Mutating a minibinder against an AcrR family regulator

The target was a DNA-binding transcriptional regulator of the AcrR family, from Frankiaceae.

Target sequence: MDRYSHVVSDRRAAAARRLAASHLPVGLDADAVVTAALALIDADGVAGFTIRRLGEQLGVSAPTIYWHVGSKAALLDQVVERVLSNMMLDTDPDQTWDRRLRLFITAAREQLLAHPHVLDLLPAATSRAVTQWSAEALAIMRQAGLTDEDAATFAKVLLLQVLGYARAEAAVRTARSMEPVAGGSGLTYRVRPELLRPELGPDAVLMGTYDLDVQLRIMIELLVAGVEAAIDRARPGRPSPDRAG

Starting minibinder: DDDDDDDEDKKDRLADLFLKFGKKFSKLAKKLKKNPKNKKDFEKVLLKYFLAQWEFYEAFAEIIA

A model of the two together, with the target as the first chain:
Amino acid sequence: MDRYSHVVSDRRAAAARRLAASHLPVGLDADAVVTAALALIDADGVAGFTIRRLGEQLGVSAPTIYWHVGSKAALLDQVVERVLSNMMLDTDPDQTWDRRLRLFITAAREQLLAHPHVLDLLPAATSRAVTQWSAEALAIMRQAGLTDEDAATFAKVLLLQVLGYARAEAAVRTARSMEPVAGGSGLTYRVRPELLRPELGPDAVLMGTYDLDVQLRIMIELLVAGVEAAIDRARPGRPSPDRAG
Amino acid sequence: DDDDDDDEDKKDRLADLFLKFGKKFSKLAKKLKKNPKNKKDFEKVLLKYFLAQWEFYEAFAEIIA
Repeated sequence: MDRYSHVVSDRRAAAARRLAASHLPVGLDADAVVTAALALIDADGVAGFTIRRLGEQLGVSAPTIYWHVGSKAALLDQVVERVLSNMMLDTDPDQTWDRRLRLFITAAREQLLAHPHVLDLLPAATSRAVTQWSAEALAIMRQAGLTDEDAATFAKVLLLQVLGYARAEAAVRTARSMEPVAGGSGLTYRVRPELLRPELGPDAVLMGTYDLDVQLRIMIELLVAGVEAAIDRARPGRPSPDRAG
Repeated sequence: DDDDDDDEDKKDRLADLFLKFGKKFSKLAKKLKKNPKNKKDFEKVLLKYFLAQWEFYEAFAEIIA
């Protein structure tokens, strides 16, 4: 009889089961799901993101999305994974530690400026990339020659500075409380003058003015100087009596 | 309700923030300019500066948002 027909029918059944197991339409893969989720988060924030809206954008049902990703939380971890992994694409352990530090900061800033709502996901994130990103900060400090204790301290400072700068930059660029400063590069903003109590004097104007490029450059320069000072302190054979004081 | 009430709250919160951190940054900047006598003192001042800067960034961003 028709052995060829039976074999072809079995292959079709197997292919259909693989497609159903993925729960993705033909041509849609996990990377596309994460990309679409990130785009929705960028547009609507974390609070505005739902699996239903993701399904609408992808042309699939919410149950189909859930079957693929397991949960909203698991999908959000994959979003964090994507953004943090992109921060680390150009890392090179053969570069000097100070070049690695500069790249670490600027790559993180670039990704967090493009995806500012990811900052809201980090506290709950269980992504492997969070561990890897933290480990990169620590590796840079160890390469500089810091002791383990100092390296951990400076790595935490580095991570906090990057996150704090990124949150401030995102807010400064979009808040109605801020206005651009005339004659600047387009990266200088100030708190609108009507929001400043006049009795605070000129220091309030200074504290309320934010030059994003200058702040980033100074942050990098001070971090390098601090690490260099800590290296010199920890160096064996440091001349102690000749340098008292 | 009233956007003017929100702006008044922001004025007070900005005033409190700027008073607190303006004094803190001024003190730290003076220590850095004095050329600390040893590397340990310089490092300690810089670490205090970075912690204060992070605290400022977080609070400022929350107020202006």

All structures and binding outcomes here were computed rather than measured.

We begin with the binder variant F18S/K40E/E43H/E58S. In the starting design, F18 lay against the target's L196, A204, M207 and G208, K40 touched its R233, and E43 and E58 formed salt bridges with its R233 and R167. The variant ranked worse, with no reliable placement on the target. Losing an aromatic contact along with those charge pairs may have been too much, but no single mutation could be blamed.

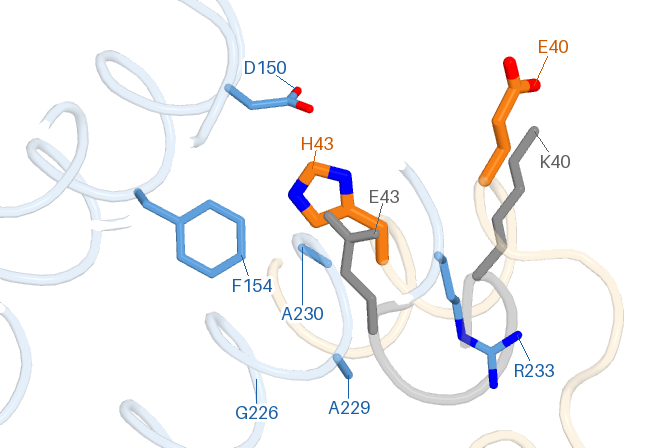
E43H and K40E near the target's A229, A230 and R233, with old side chains gray, new ones orange and target residues blue. Each close-up shows one of several predicted models, with close polar atoms joined by dashes; the text counts only contacts that most of the models share.

Next came K39T/E43D/Y49K/E58L. K39, E43 and E58 had paired with the target's D232, R233 and R167, respectively, while Y49 rested on its L222. This combination was predicted to weaken binding. Its position on the target was uncertain, so the individual effects could not be read.

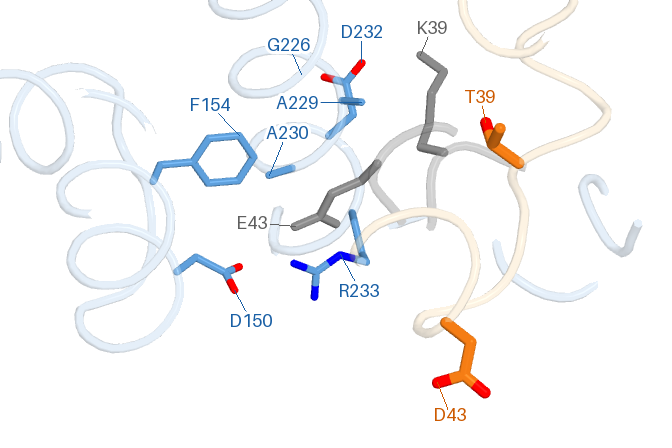
E43D and K39T, overlaid on the starting pose, near the target's A229, D232 and R233.

F50Y added a hydroxyl to a ring in the binder's second helix that sat among the target's V157, Q161, L222 and L223. It came out behind in the prediction, without a dependable binding geometry. This mostly hydrophobic site probably had little room for a longer side chain with a polar tip.

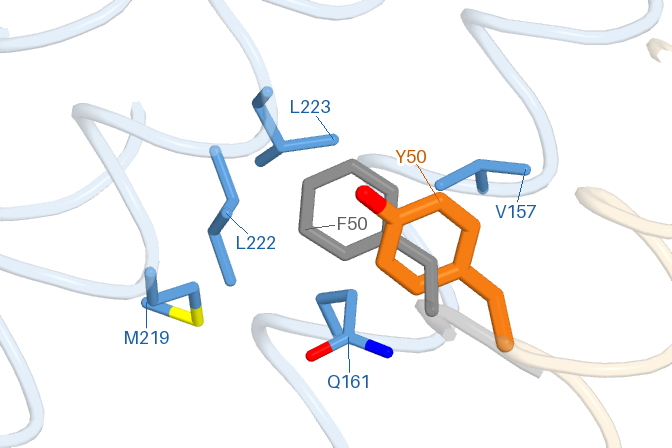
F50Y among the target's V157, Q161, L222 and L223.

The same mutation appeared in K40R/F42L/F50Y/F56K. Here the binder also changed K40, beside the target's R233, F42, against its A225 and A229, and F56, against its M207. The variant ranked worse and could not be placed with confidence. Since F50Y had fallen behind alone, this said little about the other mutations.

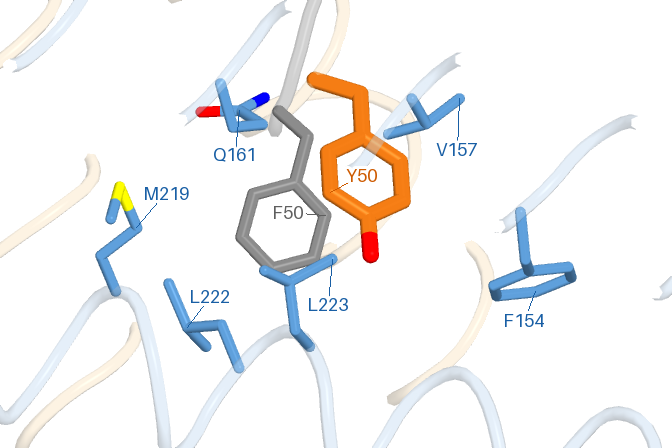
F50Y with the target's F154, V157, L222 and L223.

F50V put a small, branched side chain where the ring had met the target's V157, L222 and L223. It was predicted to bind worse, and no convincing complex emerged. Valine is hydrophobic, but it may have been too short to fill the site.

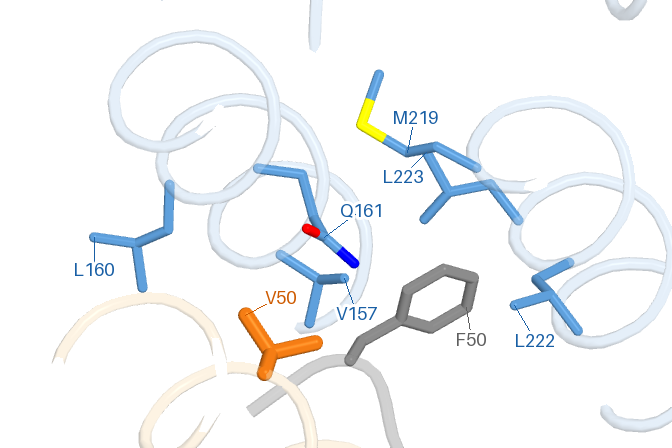
F50V beside the target's V157, L160, L222 and L223.

In the binder's first helix, K10L replaced a lysine that hydrogen bonded to the target's S177 and lay near the like charge of its R176. The ranking was essentially unchanged, so the starting design remained the current lead. Leucine touched the target's L195, but the lysine's hydrogen bond disappeared, as did the salt bridge from binder D6 to target R176. Gains and losses may have cancelled.

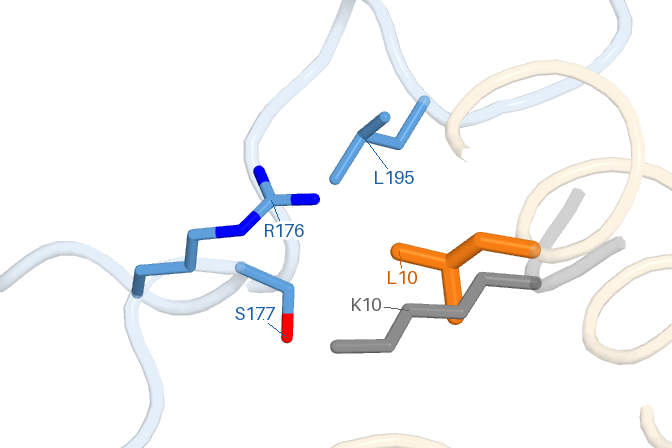
K10L near the target's R176, S177 and L195.

Y57N shortened a second-helix residue that had pressed against the target's G164, Y165, A168 and Y210 and hydrogen bonded to its Q215. The modelled interaction got much stronger, and this became the current lead. Asparagine kept the contact with A168 and hydrogen bonded to Y210, while farther away the binder's K37 reached the target's A225 and E228. Perhaps tyrosine had crowded the site, and a compact polar group let the helix settle. A residue that touches many neighbours does not necessarily fit them well.

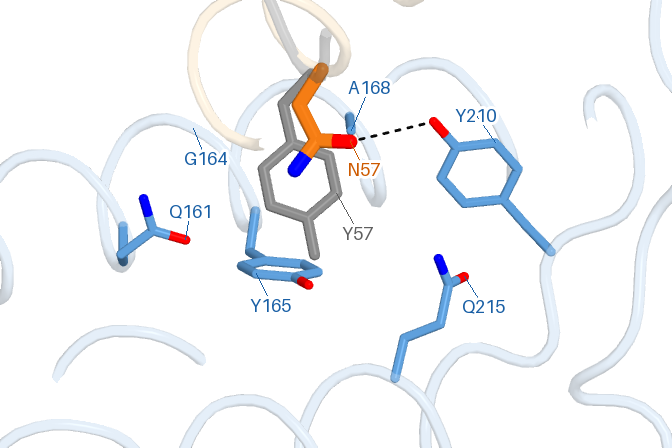
Y57N among the target's G164, Y165, A168, Y210 and Q215.

On that background, I64V trimmed a residue near the binder's C terminus that contacted the target's A171, V172, A175, S177 and M178. The variant ranked worse. Valine kept the backbone hydrogen bond to S177 but no longer reached A171 or V172, and the salt bridge from binder K37 to target E228 was lost. Looser packing was a plausible cause.

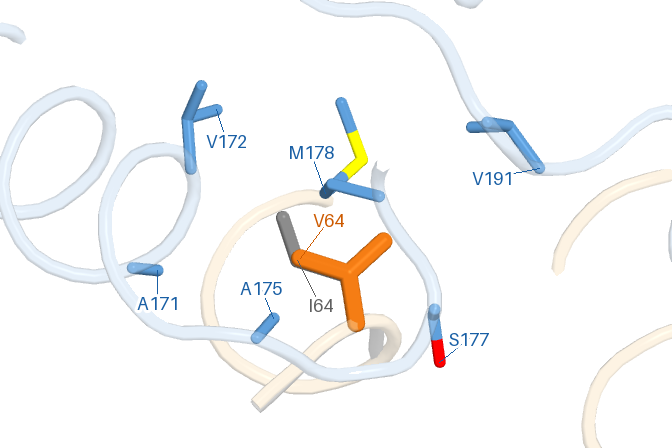
I64V beside the target's A171, V172, A175 and M178.

L14N changed a first-helix leucine that only grazed the target's V191 and L195. It was predicted to weaken binding sharply, and the binder had no well-defined placement. Such light contacts hardly explained the result. Asparagine favors helices less than leucine does, so the binder's own structure may have suffered.

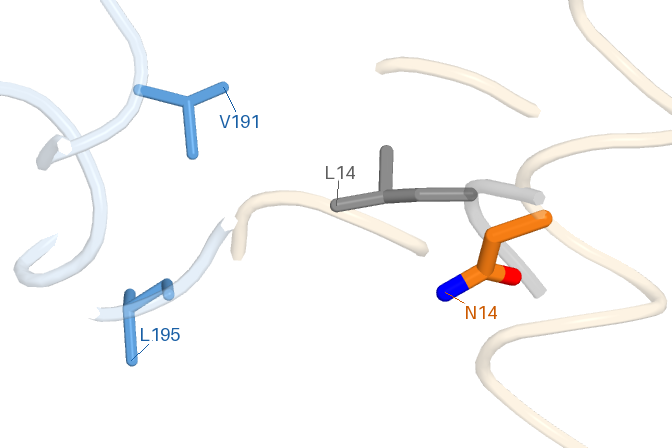
L14N near the target's V191 and L195.

F25D introduced a negative charge where the binder's first helix leaned on the target's M207. This variant came out far behind in the prediction. Aspartate made no lasting contact with the target, and the binder's K37 lost its contacts with the target's A225 and E228. A short, charged group is a poor partner for methionine, and the distant losses suggested that the ring had also helped position the helices.

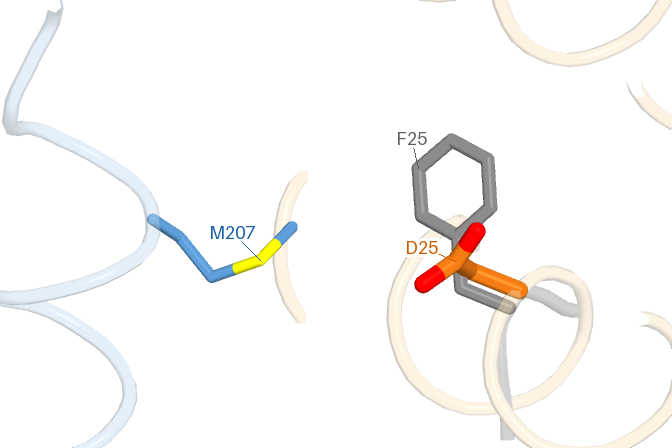
F25D opposite the target's M207.

F50L returned to the phenylalanine among the target's V157, Q161, L222 and L223, now with N57 in the binder. It was predicted to strengthen binding and became the current lead. Leucine kept those neighbours and the backbone hydrogen bond to Q161, while the binder's L51 gained contact with the target's V157, and its N57 with the target's G164. Leucine probably offered enough reach with less bulk, letting the helix sit closer. Tyrosine and valine had been tried on the starting design, though, so the comparison was imperfect.

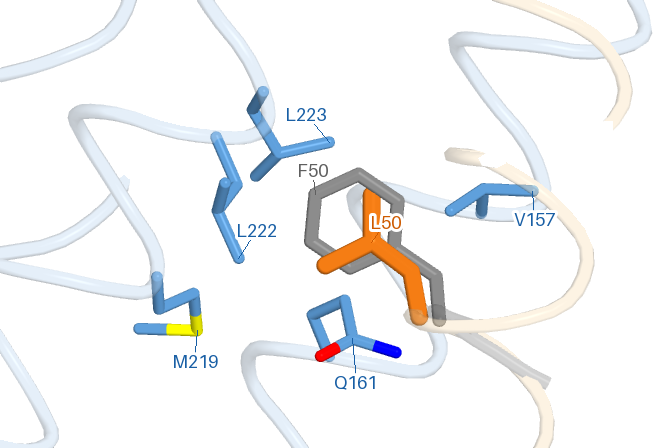
F50L among the target's V157, Q161, L222 and L223.

Q53R lengthened a binder residue that, in the current lead, only brushed the target's Q161 and Q215. The prediction hardly moved, and the lead was kept. Arginine touched the same residues just as lightly, apparently finding no use for its charge, and binder F56 lost contact with target Y210.

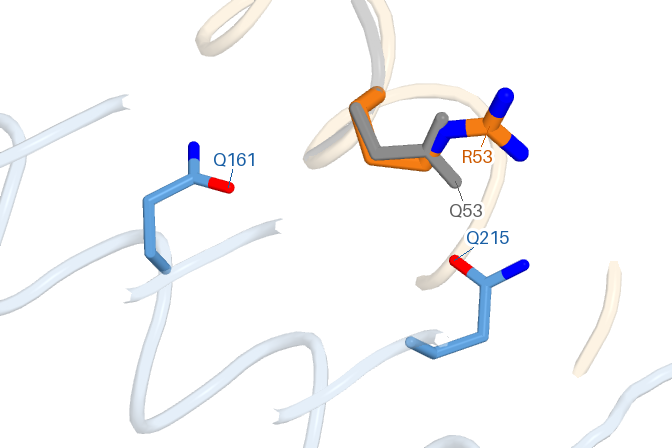
Q53R near the target's Q161 and Q215.

Then came F42L/L46K/F60Y/A61N, all in the binder's second helix. F42 had covered the target's A225 and A229, L46 its L222, F60 its M178, V191, G208 and Y210, and A61 its R167. The modelled interaction got much weaker, with no trustworthy arrangement of the chains. Adding charge and polarity along a largely hydrophobic face was the likely problem, though the mutations could not be separated.

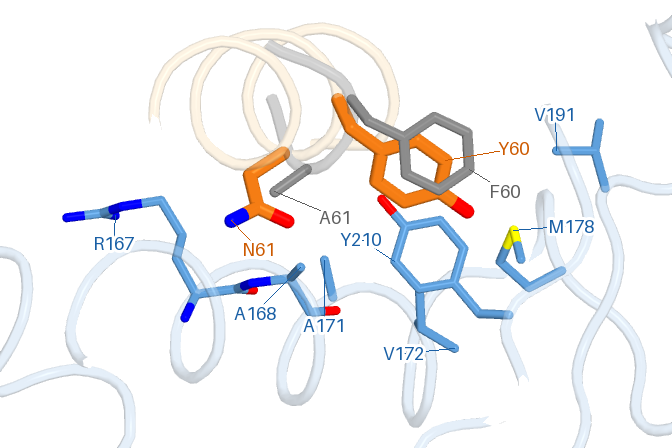
F60Y and A61N, overlaid on the lead's pose, near the target's R167, M178, V191 and Y210.

K37A/L46K/L50K/A61V changed the binder's loop lysine, which paired with the target's E228, the leucines on its patch around L222, and the alanine against its R167. This variant ranked far worse, and where it would sit was unclear. Burying lysines in a hydrophobic patch would be costly, which may account for much of the drop.

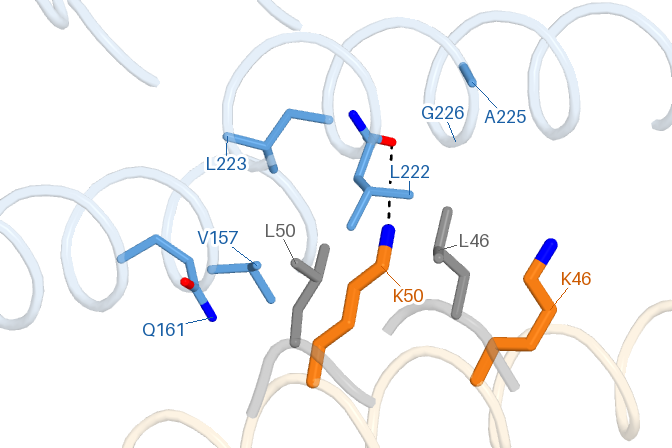
L50K and L46K near the target's V157, L222, L223 and G226.

L19H replaced a first-helix leucine that rested on the target's L200. It was predicted to bind about as well as the current lead, which stayed in place. Histidine formed no persistent contact with the target, suggesting that the leucine's contact had contributed little.

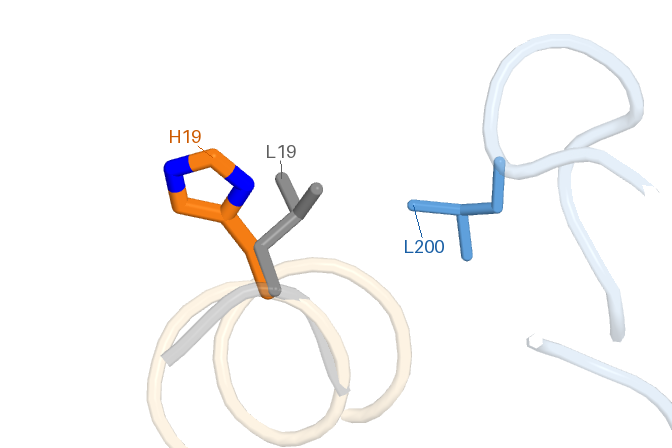
L19H near the target's L200.

A61G removed the binder methyl group that lay against the target's R167. It was predicted to bind much worse. Glycine only skimmed the target's A171, and binder L51 lost contact with target V157. Besides giving up packing, glycine makes a helix more flexible, which could explain so large an effect from so small a change.

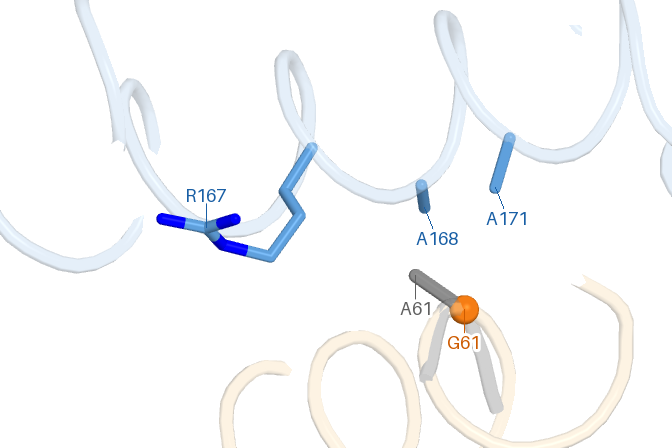
A61G beside the target's R167, A168 and A171.

In L14A/L50I/L51R/Q53M, the original L50 filled the site around the target's V157 and L222, and L51 also touched that valine. L14 lightly contacted the target's V191 and L195, and Q53 its Q161 and Q215. The variant fell far behind in the prediction, without a credible bound pose. Isoleucine's different branching or an arginine beside the hydrophobic site could have hurt, but neither was tested alone.

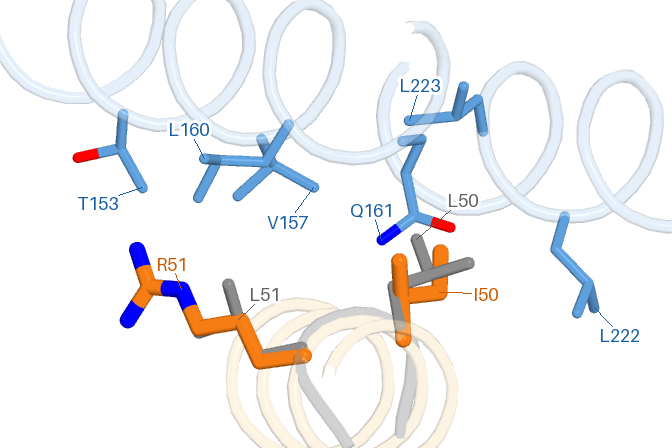
L50I and L51R, overlaid on the lead's pose, near the target's V157, L160 and L222.

Another variant combined K40E/E43I/E58L/I64V. In the current lead, K40 scarcely reached the target's R233, E43 and E58 formed salt bridges with its R233 and R167, and I64 lay on its patch from A171 to M178. The combination ranked better and became the current lead. Binder E40 took over the salt bridge to R233, freeing position 43 for an isoleucine against the target's A229, A230 and R233. Binder L58 lay along the target's R167, a reminder that arginine also offers a hydrocarbon stem. V64 again had a shorter reach, although binder F60 now touched target V172.

The exchange of roles around R233 was an attractive explanation, but no mutation could claim the gain. I64V had ranked worse alone, and K40E and E58L had each appeared in combinations that ranked worse.

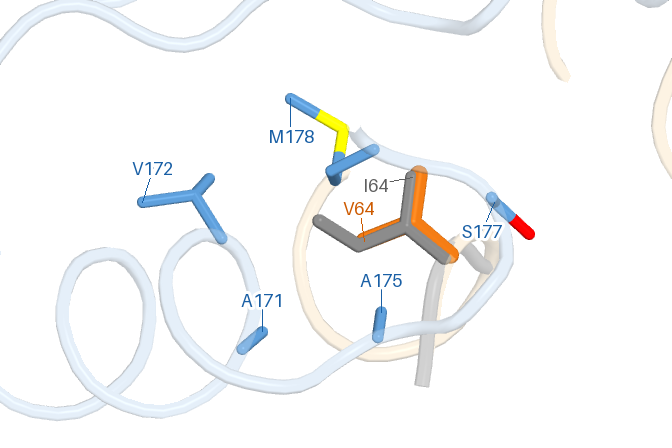
I64V near the target's V172, A175, S177 and M178.

That variant, carrying K40E/E43I/F50L/Y57N/E58L/I64V, was the best overall. It ranked far better than the starting design and had a confidently predicted interface.

Final minibinder: DDDDDDDEDKKDRLADLFLKFGKKFSKLAKKLKKNPKNKEDFIKVLLKYLLAQWEFNLAFAEIVA

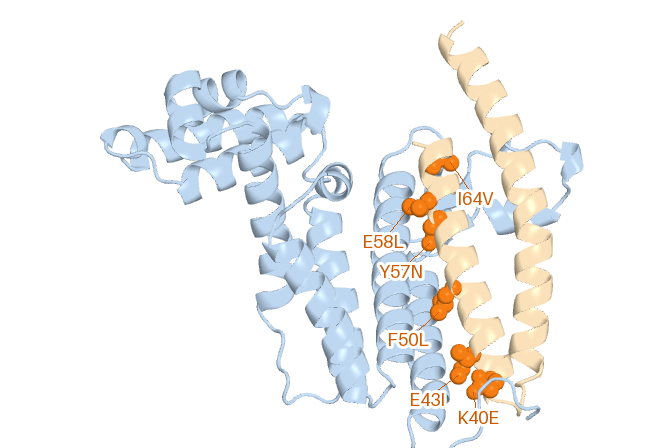
The final complex, with the target pale blue, the binder pale orange and side chains that differ from the start shown as orange spheres.

So what did this target want? The predictions favored a largely hydrophobic second helix with carefully sized side chains. The clearest gains came from a compact, polar asparagine at binder position 57, hydrogen bonding to the target's Y210, and a leucine at 50, among its V157, L222 and L223. Alanine was preferred to glycine at 61. The binder's F42, L46 and F60 supplied further packing, although none was tested alone.

In the binder's first helix, the predictions favored keeping L14 and F25 hydrophobic, while positions 10 and 19, like 53 in the second helix, tolerated the changes tried. Near the target's arginines, they favored glutamate at binder position 40 with hydrophobic residues at 43 and 58, though only as a group that included V64. They argued against charges on the hydrophobic face, tyrosine at 50 or 57, valine at 50, and helix-weakening residues at 14 or 61.